User: The target is a macro domain-containing protein.

Target sequence: MIHTVYGNMVEAIAENDLYGRREFYVHGCNAQGAMGRGIAGEFRREYPTVWKDYRRAYLLQGLKVGDVISVELSDSWGIVFNAITQEFYGADKNVVYVDYDGLRKCFKKINKMILNWNTEFPEVVYDKVLNFPLIGAGLANGDWNIIEKIIDDEIDNSIEKVLWKLP

Starting minibinder: MNNLNSFDLPTFPAAFKELEKKVAEAAAKTDVPNEVEERFLDLAIDAKNKKMPVKEFIEKAEKIIEEARQ

Computed backbone of the complex, before any changes:
Amino acid sequence: MIHTVYGNMVEAIAENDLYGRREFYVHGCNAQGAMGRGIAGEFRREYPTVWKDYRRAYLLQGLKVGDVISVELSDSWGIVFNAITQEFYGADKNVVYVDYDGLRKCFKKINKMILNWNTEFPEVVYDKVLNFPLIGAGLANGDWNIIEKIIDDEIDNSIEKVLWKLP
Amino acid sequence: MNNLNSFDLPTFPAAFKELEKKVAEAAAKTDVPNEVEERFLDLAIDAKNKKMPVKEFIEKAEKIIEEARQ
């Protein structure tokens, strides 16, 4: 079950650190090495390592739809997944930029990473909570009904799923 | 046999990886290491997207390193 919360997901990371909660976060990215619009731009400004690791992956190996670049924030505040959910980006409202099969591949990988994270990296224990915006449905023009079903199908029920909407 | 390719300019990813290390070392000795690294990364993105010749990329990156050391 996906729980809806109204607020700013990027700001919530600092609040969770205050309460000692270390959680997982995902946002959508393109495969072209650009990150400046929407919540991706906010991650770039507030957590520069999210932007740095995304750029390094693009520069070193390129990005493919379905890739996920995981980033551990400073002092283990959280894990951010840069999910490559689309090849291109743009502002054409008649174009669906999100790749649904790619988004599914991303969430399959995220599911594995969350379920295995505390075993593989036992130094810091993370809560099994995945936080996400309307990924793929905002600027990328995806159908949230399709995307929501993909997320619910691919993310194990032991992982709490939290959808963030701005007020 | 084709050792000229081994002595010729590296591929872009190989050049980036080597230069990134040198930039990080130079940046660490400045008051503004994040600005030095950001300048290099901006150059690298531009170089990749505009298909800048690798020689030009290396030369511009080495200028960033030289300026950081002075």
């Amino acid at each position: 079950m996906i729980h809806t919360v109204y607020g700013n997901m990027v700001e919530a990371i600092a609040e969770n650190d205050l309460y000692g909660r270390r959680e997982f976060y995902v946002h959508g990215c393109n495969a072209q090495g650009a990150m400046g619009r929407g919540i991706a731009g906010e991650f770039r400004r507030e957590y520069p390592t999210v932007w740095k690791d995304y750029r390094r992956a693009y520069l070193l190996q390129g990005l493919k739809v379905g890739d996920v670049i995981s980033v551990e924030l400073s002092d283990s505040w959280g894990i951010v997944f840069n999910a490559i959910t689309q090849e291109f980006y743009g502002a054409d409202k008649n174009v669906v930029y999100v790749d649904y099969d790619g988004l599914r591949k991303c969430f399959k990988k995220i599911n594995k990473m969350i379920l295995n994270w505390n075993t593989e990296f036992p130094e810091v224990v993370y809560d099994k909570v995945l936080n996400f915006p309307l990924i793929g449905a905002g600027l990328a023009n995806g159908d949230w009904n399709i995307i929501e079903k993909i997320i619910d199908d691919e993310i194990d029920n032991s992982i709490e799923k939290v959808l963030w909407k701005l007020p | 046999m084709n050792n000229l390719n081994s002595f010729d300019l590296p591929t872009f990813p190989a050049a980036f990886k080597e230069l990134e290390k040198k930039v990080a070392e130079a940046a660490a000795k400045t008051d503004v290491p994040n600005e030095v690294e950001e300048r290099f990364l901006d150059l690298a993105i531009d170089a990749k997207n505009k298909k800048m010749p690798v020689k030009e990329f290396i030369e511009k990156a080495e200028k960033i390193i030289e300026e950081a050391r002075q």

The structures and effects discussed here come from a prediction model, and no binding has been measured.

In the first trial, is D42W/N49S likely to make the binder stickier toward the target?

Model: No, likely less sticky. On the binder's second helix, Asp42 forms a salt bridge with the target's Arg55, and Asn49 hydrogen-bonds to its Tyr58. Tryptophan has no charge and serine has less reach, so either mutation could be responsible. The model cannot place the variant reliably.

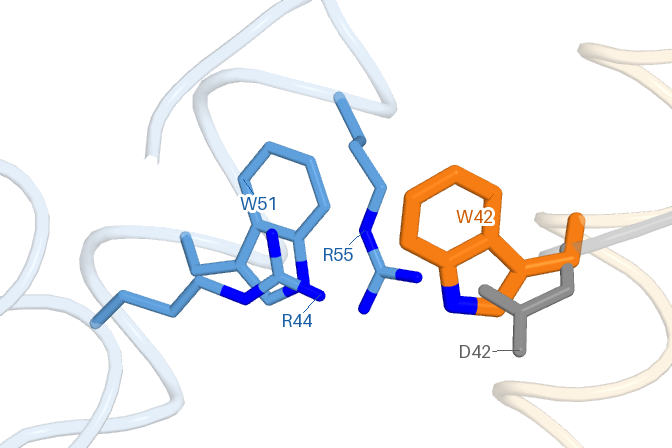
D42W overlaid on the earlier pose near Arg44, Trp51 and Arg55, with the old side chain gray, the new one orange and target residues blue. These views use one predicted model apiece and draw its polar contacts as dashes; the description keeps to bonds found in a majority of the models.

User: Does P13L make the association less stable?

Model: No, it is predicted to become far more stable, making this the current lead. Pro13, in the first helix, grazes the target's Leu59 and Leu60, while leucine grazes only Leu60, so removing proline may help by steadying the helix. Elsewhere, binder Asn34 gains contact with Pro48, Glu38 switches from Arg55 to Arg44, and Lys48 leaves Tyr58 and hydrogen-bonds to Leu59's backbone. Binder Leu41 loses contact with Arg55.

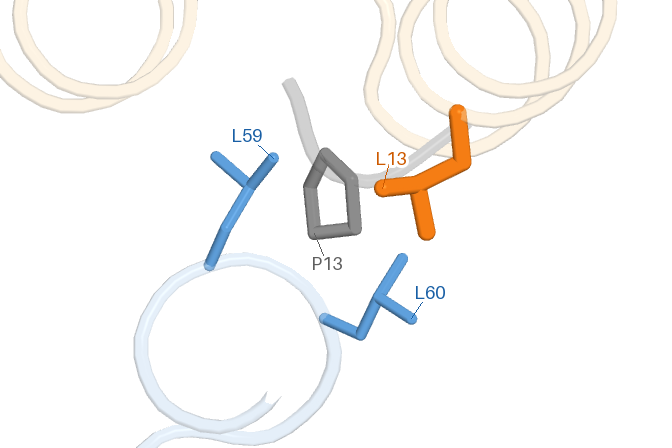
P13L with target Leu59 and Leu60.

User: Characterise the effect of K48R on binding.

Model: Unfavourable: predicted binding suffers. At this second-helix position, both side chains rest against the target's Leu59 and hydrogen-bond to its backbone, so the contacts don't explain the drop.

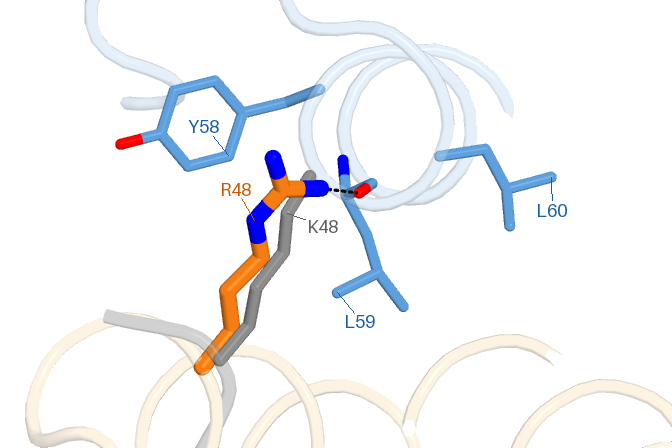
K48R with target Tyr58, Leu59 and Leu60.

User: Tighter or looser binding after L13I/K17Q/E20R?

Model: Much looser, by prediction, with no dependable pose. In the lead's first helix, Leu13 and Lys17 only brush the target's Leu60, but Glu20 forms a salt bridge with Arg56. Putting arginine opposite arginine plausibly causes repulsion, though this trial cannot separate the three mutations.

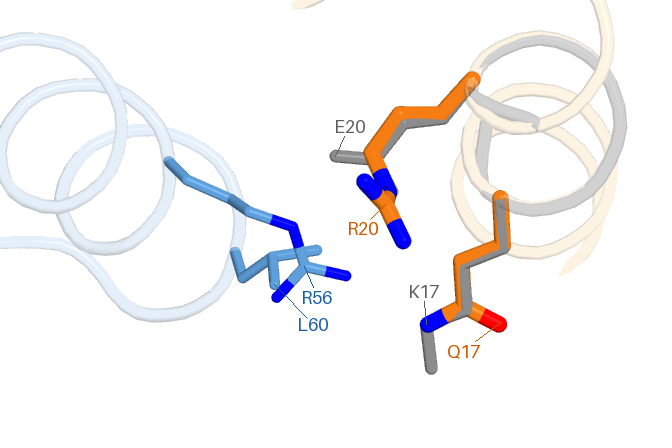
E20R and K17Q overlaid on the earlier pose near target Arg56 and Leu60.

User: What's the binding outcome of I45T?

Model: No meaningful shift is predicted, so the lead keeps isoleucine. Ile45, in the second helix, lies against the target's Arg55, Tyr58 and Leu59. Threonine loses Leu59 but hydrogen-bonds to Arg55, perhaps offsetting its smaller nonpolar surface. Binder Phe12 also loses Leu59, while Leu41 gains Trp51 and Lys48 bonds to Tyr58's backbone.

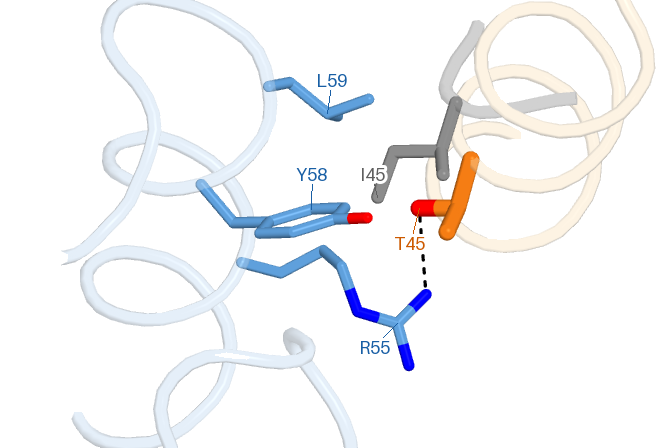
I45T with target Arg55, Tyr58 and Leu59.

User: Does L13M/D42E/A44G leave the affinity intact?

Model: No, predicted affinity drops sharply, and the pose is uncertain. In the lead, Leu13 skims the target's Leu60, Asp42 pairs with Arg55, and Ala44 touches Leu59. Glutamate preserves the charge, whereas glycine removes a methyl group and tends to loosen helices. That makes A44G a suspect, but only a suspect.

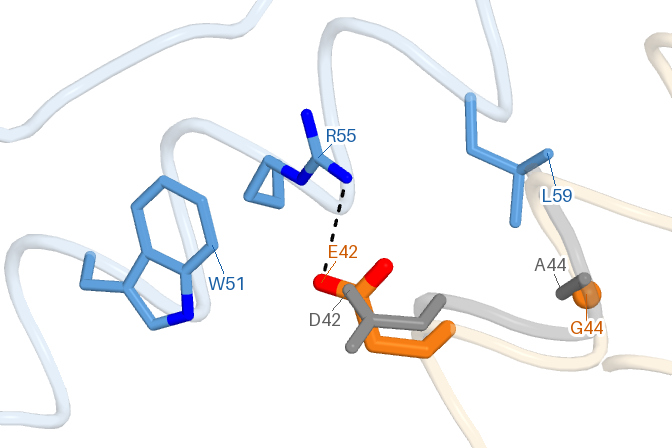
D42E and A44G with target Trp51, Arg55 and Leu59.

User: Is F16I/I45S likely to make the binder stickier?

Model: No, likely far less sticky, and no trustworthy pose emerges. Binder Phe16 covers the target's Leu59 and Leu60, and Ile45 meets Leu59 from the other helix. Shrinking both probably strips too much cover from this hydrophobic patch.

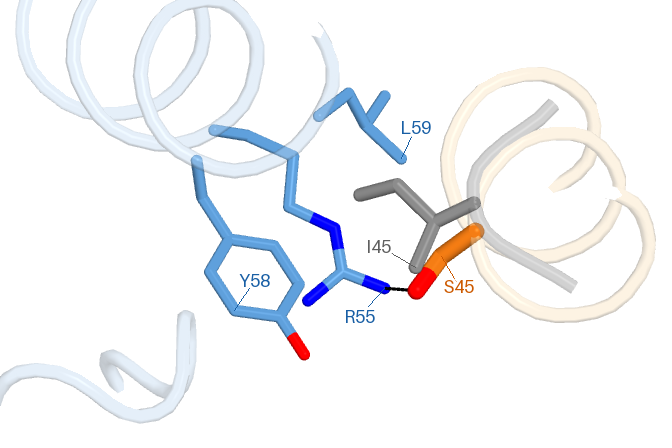
I45S with target Arg55, Tyr58 and Leu59.

User: Does F16Y make the association less stable?

Model: No, computed stability is about the same, and Phe16 stays. Tyrosine lies against the target's Leu59 and Leu60 just as phenylalanine does, suggesting that the shared ring does the work.

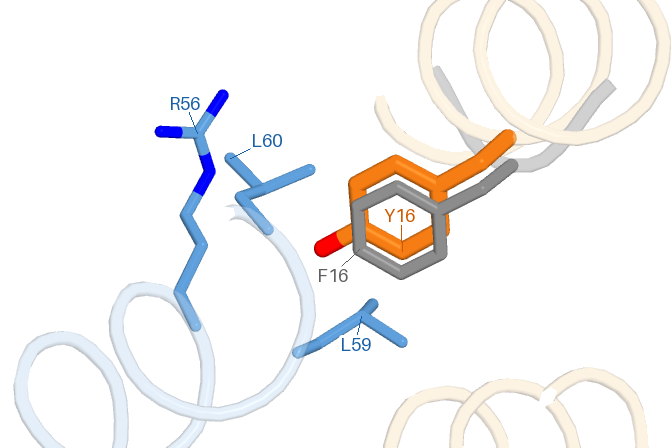
F16Y with target Arg56, Leu59 and Leu60.

User: Characterise the effect of S6E/A24K/E38D.

Model: Unfavourable: modelled binding suffers. Loop position 6 has no lasting target contact either way. Neither does first-helix Ala24, but lysine there brings positive charge near the target's Lys52 and Arg56, a possible penalty. In the second helix, Glu38 pairs with Arg44 and hydrogen-bonds to Trp51, while the shorter aspartate engages Arg55 instead. The individual effects remain unresolved.

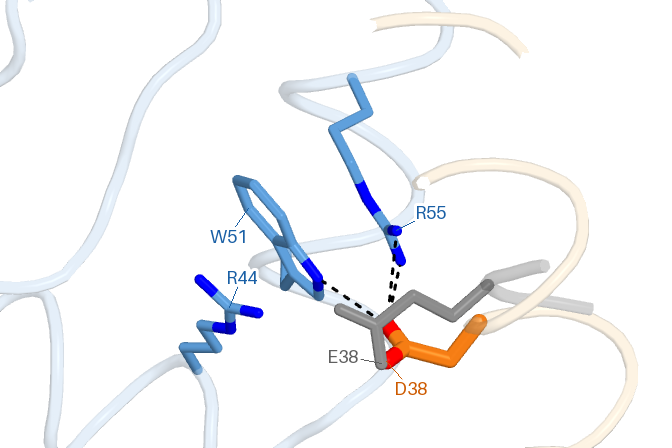
E38D with target Arg44, Trp51 and Arg55.

User: Tighter or looser after I45V?

Model: Looser, the model predicts. Valine still touches the target's Arg55, Tyr58 and Leu59, and binder Lys48 and Asn49 even gain contacts with Tyr58. One possible reading is that valine fills the space less well than isoleucine and lacks threonine's compensating hydrogen bond.

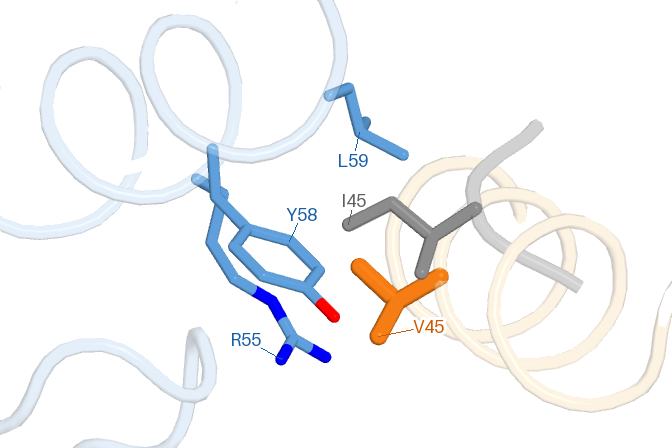
I45V with target Arg55, Tyr58 and Leu59.

User: What's the binding outcome of F12W?

Model: A large predicted reduction. Phe12, in the first helix, sits against the target's Leu59. The bulkier tryptophan may not fit there, although the variant's placement is too uncertain to show a clash.

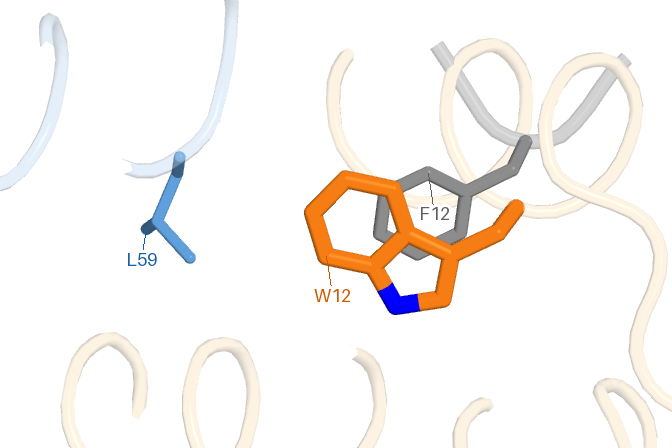
F12W with target Leu59.

User: Does L13K/E38D leave the affinity intact?

Model: Yes, predicted affinity is intact, and the lead is unchanged. Where Leu13 hardly reaches the target's Leu60, lysine lies against it and hydrogen-bonds to its backbone. Asp38 again trades Arg44 and Trp51 for Arg55. The effects could cancel, but position 13 apparently need not be hydrophobic.

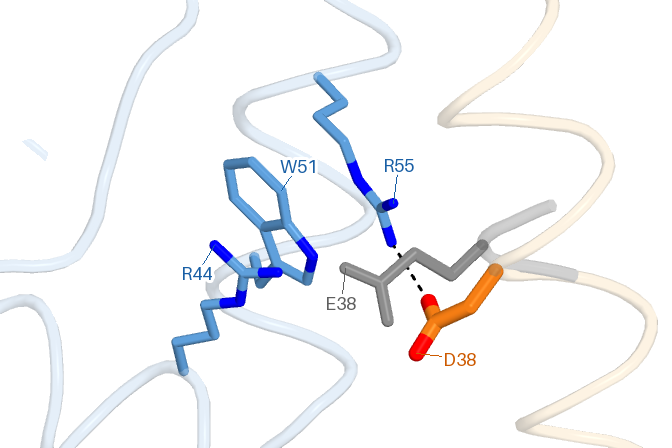
E38D with target Arg44, Trp51 and Arg55.

User: Is F12H/E20V likely to make the binder stickier?

Model: No, likely much less sticky, with no reliable pose. Histidine is more polar than the Phe12 that meets the target's Leu59, and valine cannot reproduce Glu20's salt bridge with Arg56. Either loss could explain the result.

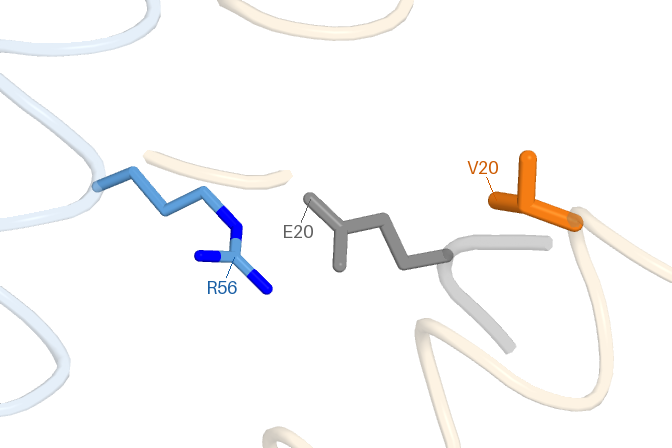
E20V overlaid on the earlier pose near target Arg56.

User: Does K21P/N49E make the association less stable?

Model: No, the modelled association becomes more stable, and both mutations enter the current lead. Asn49 by now only grazes the target's Tyr58, whereas the longer glutamate hydrogen-bonds to it. Position 21, in the first helix, makes no consistent target contact before or after. The new bond is a plausible cause, especially as proline usually strains helices, but neither mutation is tested alone.

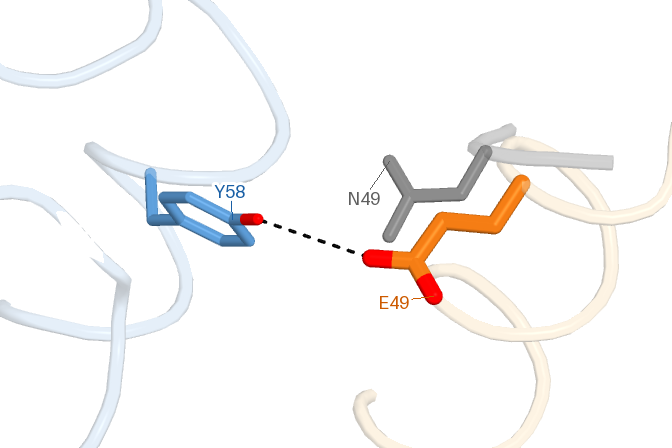
N49E with target Tyr58.

User: Characterise the effect of F16Y/D42E.

Model: Unfavourable: binding is expected to suffer. Tyr16 keeps the target's Leu59 and Leu60, and Glu42 keeps the Arg55 salt bridge, but binder Ala44 loses Leu59. F16Y alone is neutral in the previous lead, which points tentatively to D42E or the combination.

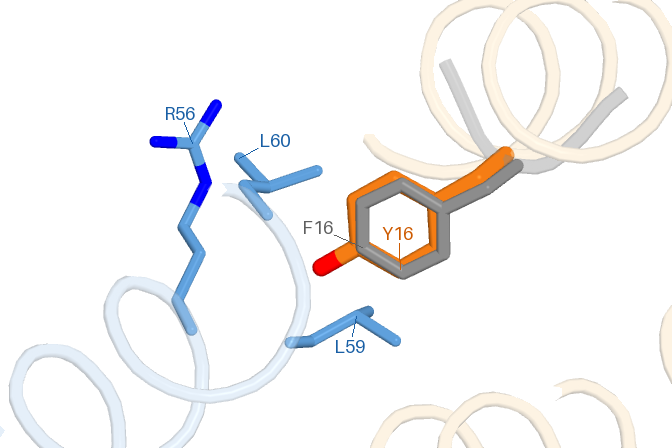
F16Y with target Arg56, Leu59 and Leu60.

User: Tighter or looser after E38M/R39E/D42E?

Model: Tighter, by prediction, so all three second-helix mutations are kept. Met38 gives up glutamate's bonds to the target's Arg44 and Trp51, and lies against Trp51 and Lys52, whose ring and long carbon chain suit a flexible nonpolar partner. Position 39 has no persistent contact, though reversing its charge may suit this positive surface. Glu42 still pairs with Arg55, binder Leu41 regains Arg55, and Ala44 loses Leu59. No single mutation can take the credit.

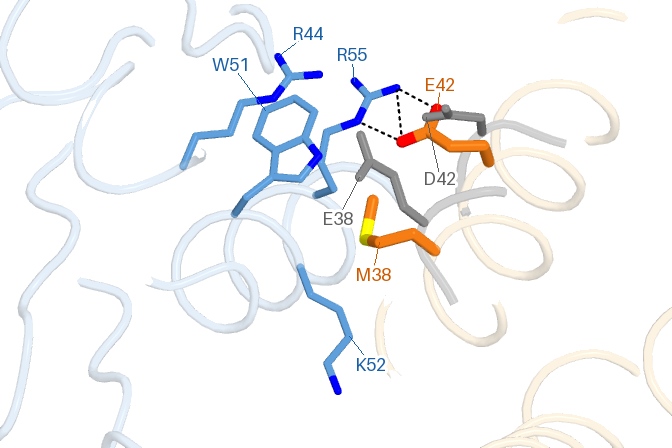
E38M and D42E with target Arg44, Trp51, Lys52 and Arg55.

User: Which design is best overall, and what does this target want?

Model: The best carries P13L/K21P/E38M/R39E/D42E/N49E. It has a confidently modelled interface and is predicted to bind far better than the starting design.

Final sequence: MNNLNSFDLPTFLAAFKELEPKVAEAAAKTDVPNEVEMEFLELAIDAKEKKMPVKEFIEKAEKIIEEARQ

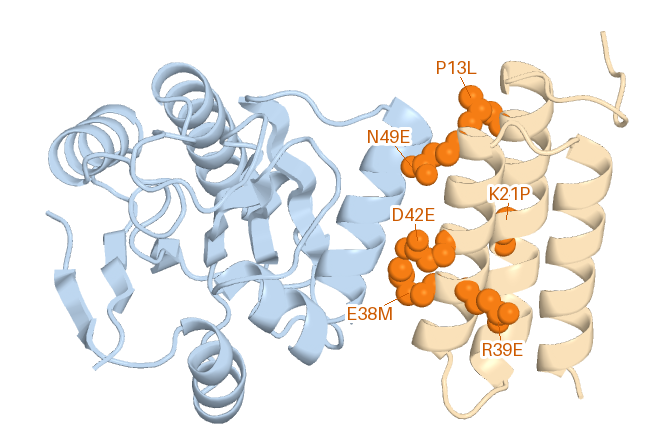
The final complex, with the target pale blue, the binder pale orange and side chains that differ from the start as orange spheres.

The predictions favor hydrophobic cover for the target's Leu59 and Leu60, supplied by binder Phe12, Phe16 and Ile45. Individually, tyrosine at 16 and threonine at 45 are tolerated. Binder Met38 adds nonpolar contact with Trp51 and Lys52, and Leu41 with Lys52, Arg55 and Arg56.

Around that core, they favor acidic partners for the target's positive residues: Glu20 for Arg56, Glu37 for Lys52, and an acid at 42 for Arg55. Binder Lys48 hydrogen-bonds to Leu59's backbone and Glu49 to Tyr58. Leucine is strongly preferred to proline at 13, despite little direct contact.

The clearest things to avoid are tryptophan at 12, valine at 45 and arginine at 48. With less certainty, since the evidence comes from combined mutations, the predictions also discourage removing the acids at 20 and 42, adding positive charge at 24, placing glycine at 44, and shrinking 16 and 45 together.